# Fitting a helical minibinder to ClpS

How can a small protein cover exposed aromatic rings while also accommodating the acidic and polar groups around them? That is the problem posed by this site on the ATP-dependent Clp protease adapter protein ClpS from Synechocystis sp.

Target sequence: MISNAATSTPDRLTSTVRKTYPNFKVIVLNDDFNTFQHVSDCLLKYIPGMTGDRAWELTNQVHFDGLAIVWVGPQEQAELYHQQLRREGLTMAPLEKA

Starting binder, 74 residues: SEEEEEAERLKNQIFKTELMVLDIKFKEKKASEEEKEEKKRLFKEVAKMIKEGASTEELEAKLEELEEFLEEVQ

Computed backbone of the complex, before any changes:
Amino acid sequence: MISNAATSTPDRLTSTVRKTYPNFKVIVLNDDFNTFQHVSDCLLKYIPGMTGDRAWELTNQVHFDGLAIVWVGPQEQAELYHQQLRREGLTMAPLEKA
Amino acid sequence: SEEEEEAERLKNQIFKTELMVLDIKFKEKKASEEEKEEKKRLFKEVAKMIKEGASTEELEAKLEELEEFLEEVQ
């Protein structure tokens, strides 16, 4: 029986090296318009894996420290979350490489 | 214990919710820049007290101080 697993393994390794892309930070900035509740609700709604406790912590960080990194990951998802949060009226920093 | 951890989690959630309500009330006001800084200081203090496990009595007293401050903001 001819095993195709060995042929696929080299392709996976080559593909993995070729696909190392930079991560991007999604950053929410403080503003005078959005309430804690709205910022927290937006994070819960759009950021995958977000919990109530984490959303509250990040919202406090935005308010007290002026900004918070709310997500880090691949560019396409970072662009999506950035756009979604901006459309909800949050003040967003430009996307930055992590 | 799990029971003690759950009670603490519930207490924290109650006081986090109170802070969110007070934030909404503050945002309805026309605060000066000085008042915005004082609000930030007071809110940061309560958030720290929650994180450090302050008692219900201590948190209620601090929230009362914050409510009195907010009543004086136009």

All structures and outcomes here are computed, and none is measured in an assay. Each mutant is made from the best design so far, called the template, and compared with it.

## 1. Lysine 16 to asparagine

What verdict would you give lysine 16 to asparagine, in the binder's first helix?

Result: Very unfavourable; predicted binding falls sharply. Lys16 forms a salt bridge with target Asp53 and rests against target Trp56, whereas the mutant has no reliable placement. Asparagine, short and neutral, probably supplies neither the charge nor the hydrocarbon stem for these contacts.

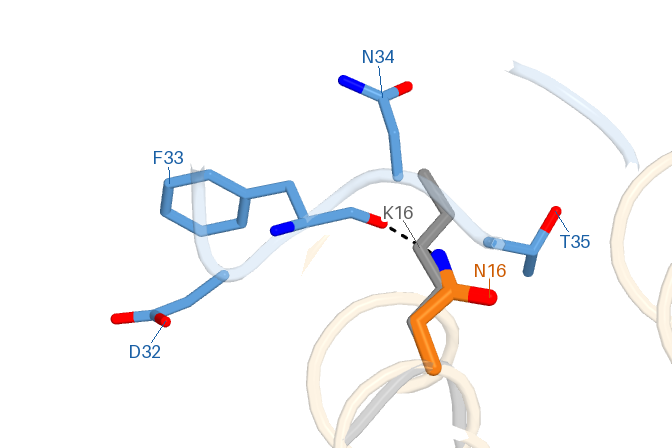
Lysine 16 to asparagine, with the old binder overlaid on the new pose, showing the old side chain in gray, the new in orange, and target Asp32, Phe33, Asn34 and Thr35 in blue. Here and below, any dashes link polar atoms that lie close in one sampled model; a bond that most other predictions lack is treated as absent in the text.

## 2. Glutamate 28 to lysine, lysine 30 to glycine

How do glutamate 28 to lysine, in the first helix, and lysine 30 to glycine, in the following loop, affect the bound state?

Result: The modelled bound state is destabilised, and its geometry becomes uncertain. Neither original residue steadily touches ClpS, so contacts do not explain the loss. Altered charge or a looser loop might contribute.

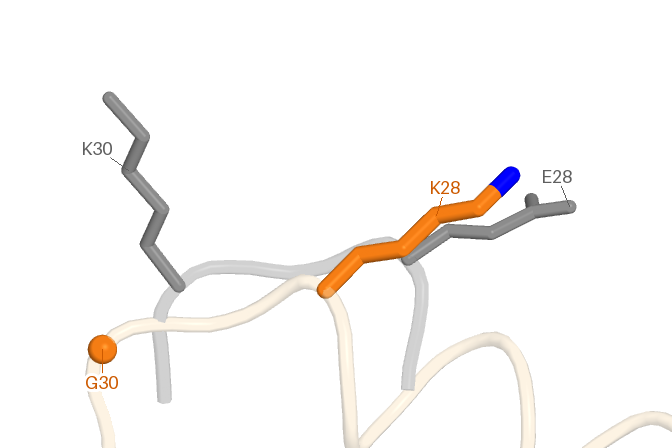
Glutamate 28 to lysine and lysine 30 to glycine, with no target residue near enough to draw.

## 3. Isoleucine 24 to tyrosine

Does isoleucine 24 to tyrosine, in the first helix, favour or disfavour binding?

Result: It disfavours predicted binding. Ile24 lies against target Thr35, but with tyrosine the binder cannot be placed with confidence. The ring may be too bulky for this spot.

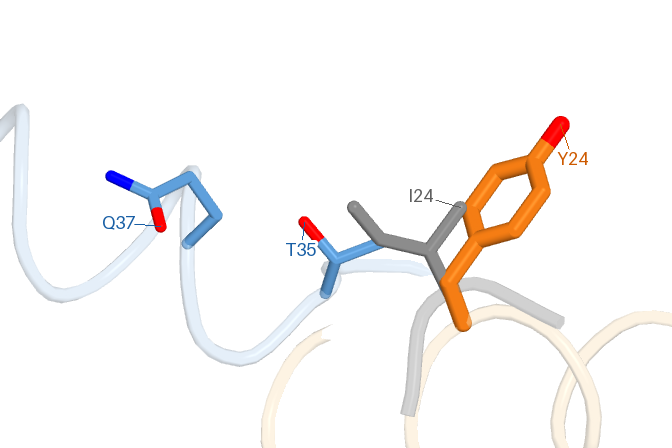
Isoleucine 24 to tyrosine, with target Thr35 and Gln37.

## 4. Lysine 16 to leucine

After lysine 16 to leucine, does the binder attach better than before?

Result: No, it is predicted to attach far less well, with no dependable pose. Leucine could in principle cover target Trp56, but cannot pair with target Asp53. Since asparagine also fares badly, lysine's charge and reach probably matter more than hydrophobicity alone.

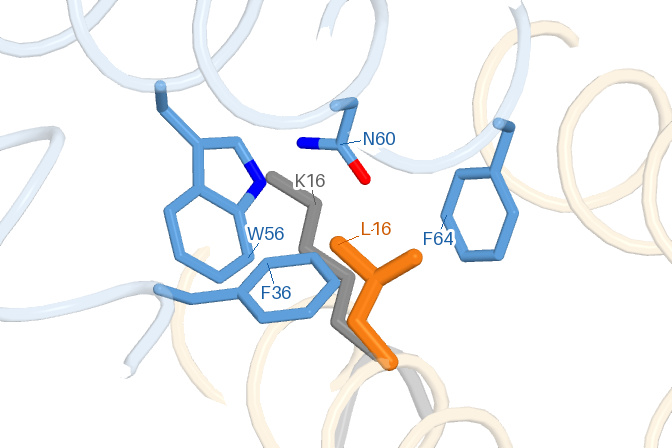
Lysine 16 to leucine, the old binder overlaid on the new pose, with target Phe36, Trp56, Asn60 and Phe64.

## 5. Aspartate 23 to isoleucine, alanine 47 to isoleucine

What is your verdict on aspartate 23 to isoleucine, in the first helix, with alanine 47 to isoleucine, in the second?

Result: Unfavourable; computed binding drops steeply and no convincing complex emerges. Asp23 touches target Phe36 and hydrogen-bonds to its backbone, while Ala47 meets target Trp56 and Phe64. Isoleucine's side chain cannot make that bond and may crowd position 47, so either replacement could be responsible.

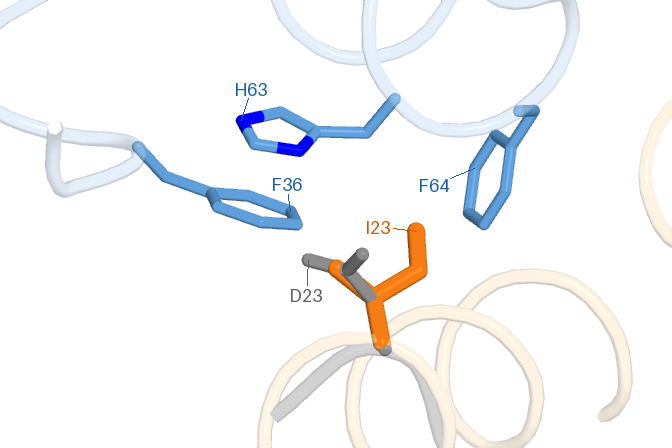
Aspartate 23 to isoleucine, the old binder overlaid on the new pose, with target Phe36, His63 and Phe64.

## 6. Leucine 19 to asparagine, lysine 44 to glutamate

How would you characterise the bound state after leucine 19 to asparagine and lysine 44 to glutamate?

Result: It is predicted to be greatly destabilised, with no trustworthy pose. Leu19, in the first helix, only grazes target Trp56; Lys44, in the second, leans on target Phe64. Asparagine may weaken its helix, and glutamate offers the ring less hydrocarbon, but the effects cannot be separated.

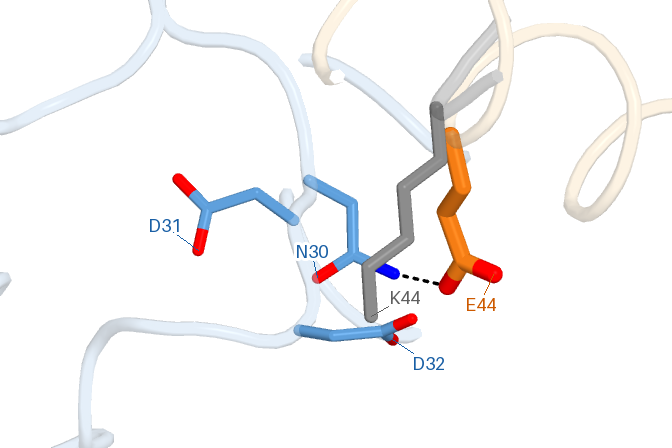
Lysine 44 to glutamate, the old binder overlaid on the new pose, with target Asn30, Asp31 and Asp32.

## 7. Arginine 9 to glutamate

Would you expect arginine 9 to glutamate, early in the first helix, to favour or disfavour binding?

Result: It favours predicted binding, and this mutant becomes the template. Neither residue holds a steady target contact, although binder Lys36 now also nestles against target Asp32. The benefit may be indirect; the contacts do not establish its cause.

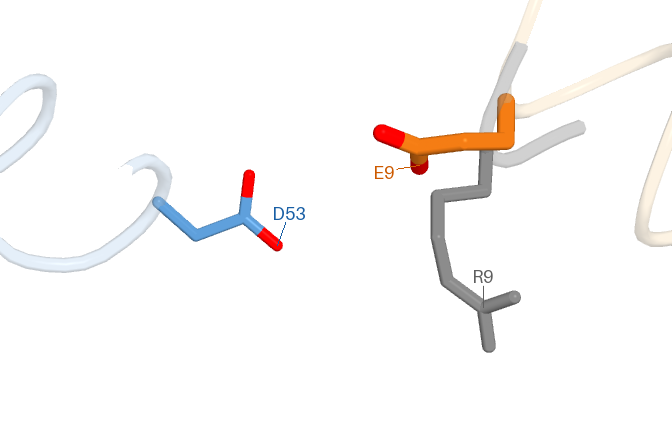
Arginine 9 to glutamate, with target Asp53.

## 8. Phenylalanine 43 to methionine, alanine 47 to valine

With phenylalanine 43 to methionine and alanine 47 to valine, both in the second helix, does the binder attach better?

Result: Yes, it is predicted to attach better, and both replacements enter the template. Met43 keeps phenylalanine's contacts with target Phe36 and Phe64. Ala47 touches only Phe64 in the preceding template, whereas Val47 also reaches target Trp56 and Asn60. Binder Lys27 gains contacts with target Asn34 and Thr35. A flexible methionine and a modestly larger neighbour may together fit the rings more closely.

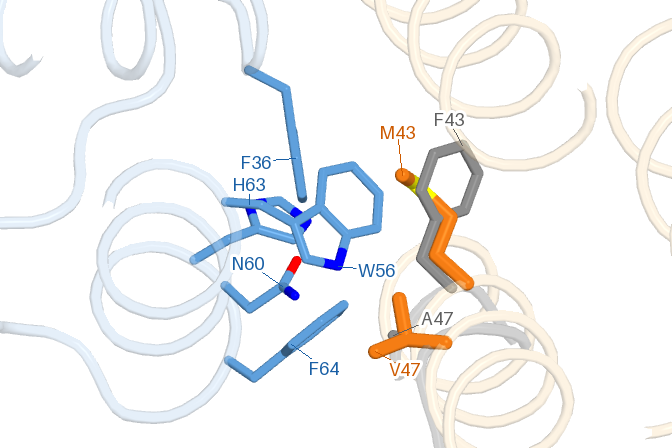
Phenylalanine 43 to methionine and alanine 47 to valine, with target Phe36, Trp56, Asn60, His63 and Phe64.

## 9. Methionine 43 to phenylalanine, lysine 44 to serine

How would you judge methionine 43 to phenylalanine together with lysine 44 to serine?

Result: Very unfavourable; modelled binding goes far down. Both positions keep their partners, and binder Lys39 and Lys40 gain contact with target His63, Lys40 also hydrogen-bonding to the backbone of target Phe64. However, binder Val47 loses target Trp56, and binder Lys27 loses target Asn34 and Thr35. These losses may outweigh the gains, though neither replacement can be blamed alone.

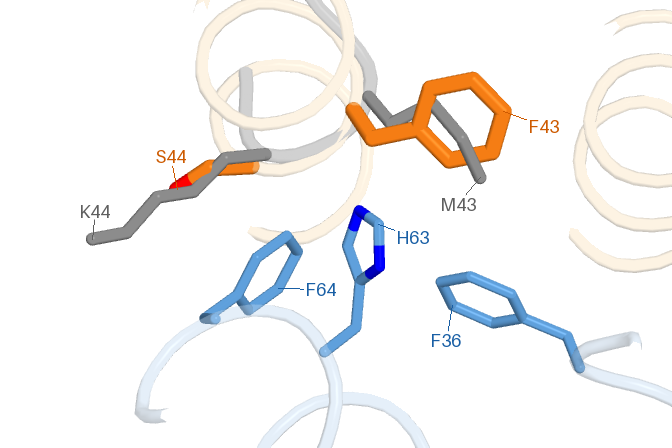
Methionine 43 to phenylalanine and lysine 44 to serine, with target Phe36, His63 and Phe64.

## 10. Lysine 16 to glycine, aspartate 23 to leucine

What do lysine 16 to glycine and aspartate 23 to leucine do to the bound state?

Result: The computed bound state is strongly destabilised, and the binder sits differently. Position 16 trades target Asp53 and Trp56 for a hydrogen bond from its own backbone to target Glu96. Position 23 leaves target Phe36 for Gly66 and Leu67. The original salt bridge and hydrogen bond probably help set the binder's orientation.

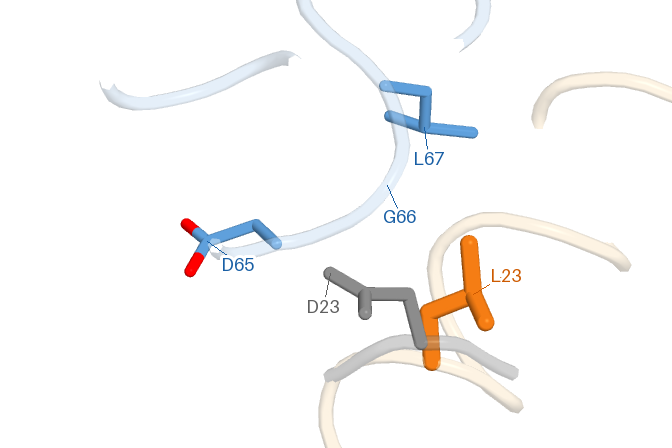
Aspartate 23 to leucine, the old binder overlaid on the new pose, with target Asp65, Gly66 and Leu67.

## 11. Serine 32 to threonine

Is binding favoured or disfavoured by serine 32 to threonine, in the binder's loop?

Result: Neither; predicted binding is about the same, and the template stays. Neither side chain makes lasting contact with ClpS, so the extra methyl group probably has little to act on.

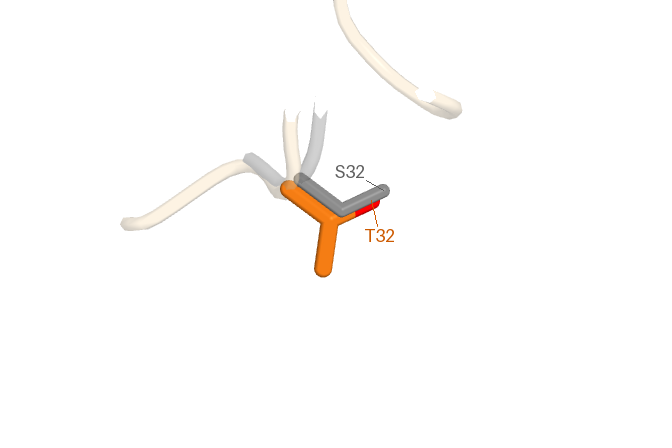
Serine 32 to threonine, with no target residue near enough to draw.

## 12. Methionine 20 to tyrosine

Does the binder attach better after methionine 20 to tyrosine, in the first helix?

Result: No, it is predicted to attach about as before, and methionine stays. Tyrosine keeps the contacts with target Gln37 and Trp56, adds target Phe36 and hydrogen-bonds to target Ser40, while binder Lys27 loses target Thr35. Added contacts need not bring a net gain.

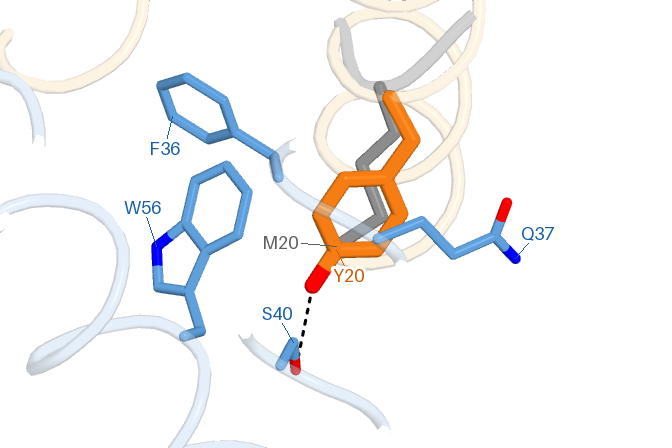
Methionine 20 to tyrosine, with target Phe36, Gln37, Ser40 and Trp56.

## 13. Isoleucine 24 to threonine, glutamate 37 to alanine

What verdict would you give isoleucine 24 to threonine with glutamate 37 to alanine?

Result: Favourable; predicted binding rises, and both replacements join the template. Thr24 touches target Thr35, as isoleucine does, while binder position 37, in the second helix, has no steady partner either way. Threonine may suit its polar neighbour and alanine may steady the helix, but neither is tested alone.

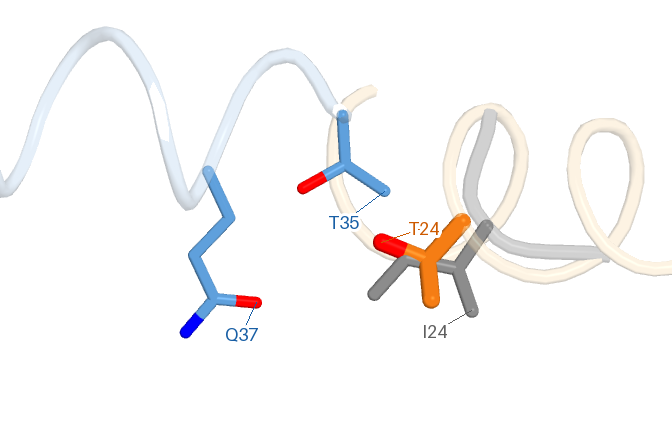
Isoleucine 24 to threonine, with target Thr35 and Gln37.

## 14. Lysine 27 to histidine, valine 47 to tryptophan

How does the bound state respond to lysine 27 to histidine, in the first helix, and valine 47 to tryptophan?

Result: It is predicted to be severely destabilised. Lys27 touches target Asp32 and Thr35 and hydrogen-bonds to the backbone of target Asn34; histidine merely touches Asn34 and Thr35. Trp47 keeps valine's partners. Elsewhere, binder Lys16 switches its salt bridge from target Asp53 to Glu57, binder Thr24 loses Thr35, and binder Lys36 loses its bridge to Asp32. Tryptophan's bulk may displace the helices, though histidine could also contribute.

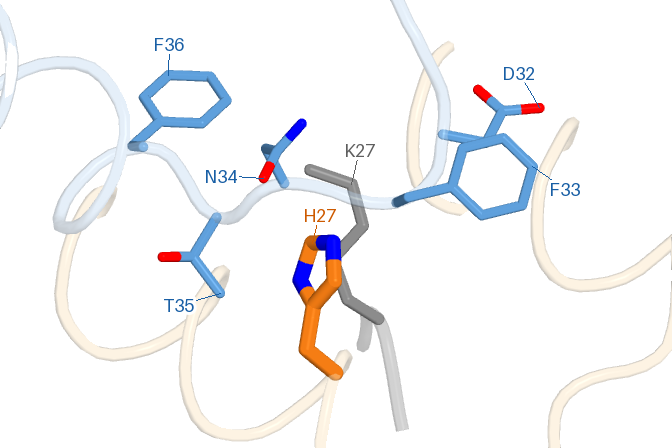
Lysine 27 to histidine, with target Asp32, Phe33, Asn34, Thr35 and Phe36.

## 15. Glutamate 71 to alanine

Does glutamate 71 to alanine, in the third helix, favour or disfavour binding?

Result: It does neither; computed binding is roughly level, and the template is kept. Neither residue steadily meets ClpS. Binder Lys16 loses its bridge to target Asp53 and binder Met20 loses target Trp56, a caution against treating any single modelled contact as decisive.

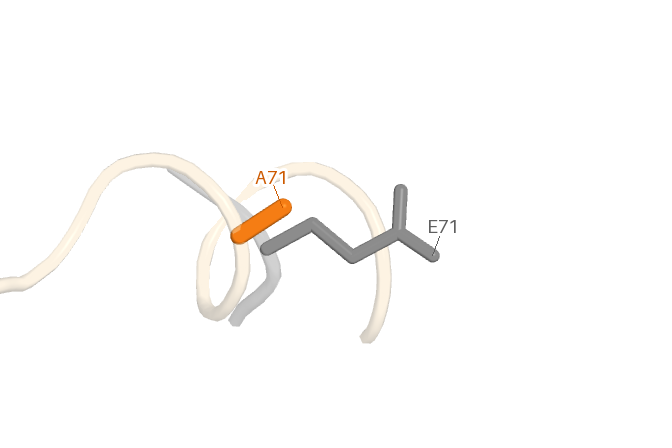
Glutamate 71 to alanine, with no target residue near enough to draw.

## 16. Threonine 24 to isoleucine, valine 47 to asparagine

After threonine 24 to isoleucine and valine 47 to asparagine, does the binder attach better?

Result: No, it is predicted to attach far less well, and its placement is unreliable. In the template, Thr24 meets target Thr35 and Val47 meets target Trp56, Asn60 and Phe64. Earlier templates tolerate Ile24, so suspicion falls on placing a polar amide against the rings, although that replacement is not isolated.

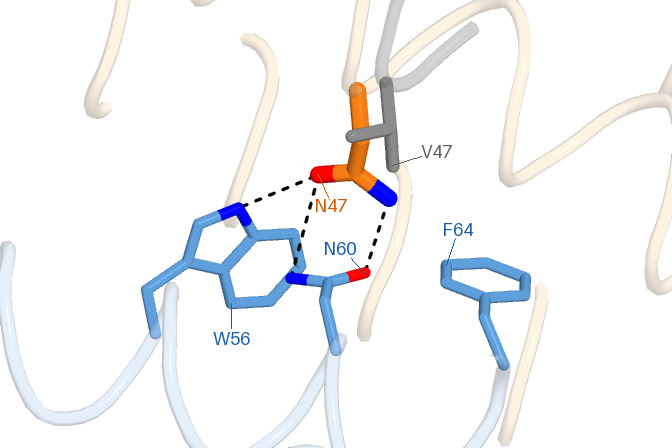
Valine 47 to asparagine, with target Trp56, Asn60 and Phe64.

## What ClpS wants from a binder

The best design overall is mutant 13: SEEEEEAEELKNQIFKTELMVLDTKFKEKKASEEEKAEKKRLMKEVVKMIKEGASTEELEAKLEELEEFLEEVQ

It carries arginine 9 to glutamate, isoleucine 24 to threonine, glutamate 37 to alanine, phenylalanine 43 to methionine and alanine 47 to valine. Its predicted binding is far better than the starting design's, and its interface is modelled with confidence.

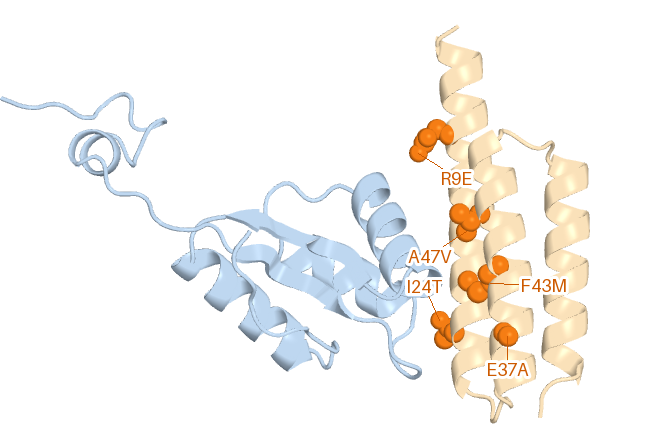
The whole final complex, with the target pale blue, the binder pale orange and side chains that differ from the start as orange spheres.

On the binder's first helix, the predictions favour a long, positive Lys16 beside target Asp53 and Trp56, and a hydrogen-bond acceptor, Asp23, at the backbone of target Phe36. Position 20 accepts methionine or tyrosine against target Gln37 and Trp56. A compact Thr24 meets target Thr35, and Lys27 reaches the backbone of target Asn34.

On the second helix, they favour moderately sized hydrophobic side chains, Met43 and Val47, over the patch formed by target Phe36, Trp56 and Phe64. Binder Lys44 flanks Phe64, and binder Lys36 pairs with target Asp32.

The predictions argue most directly against shorter, neutral residues at binder position 16 and tyrosine at 24. Paired replacements also suggest avoiding hydrophobic residues at 23, the loss of lysine at 27 or 44, and a very bulky or polar side chain at 47.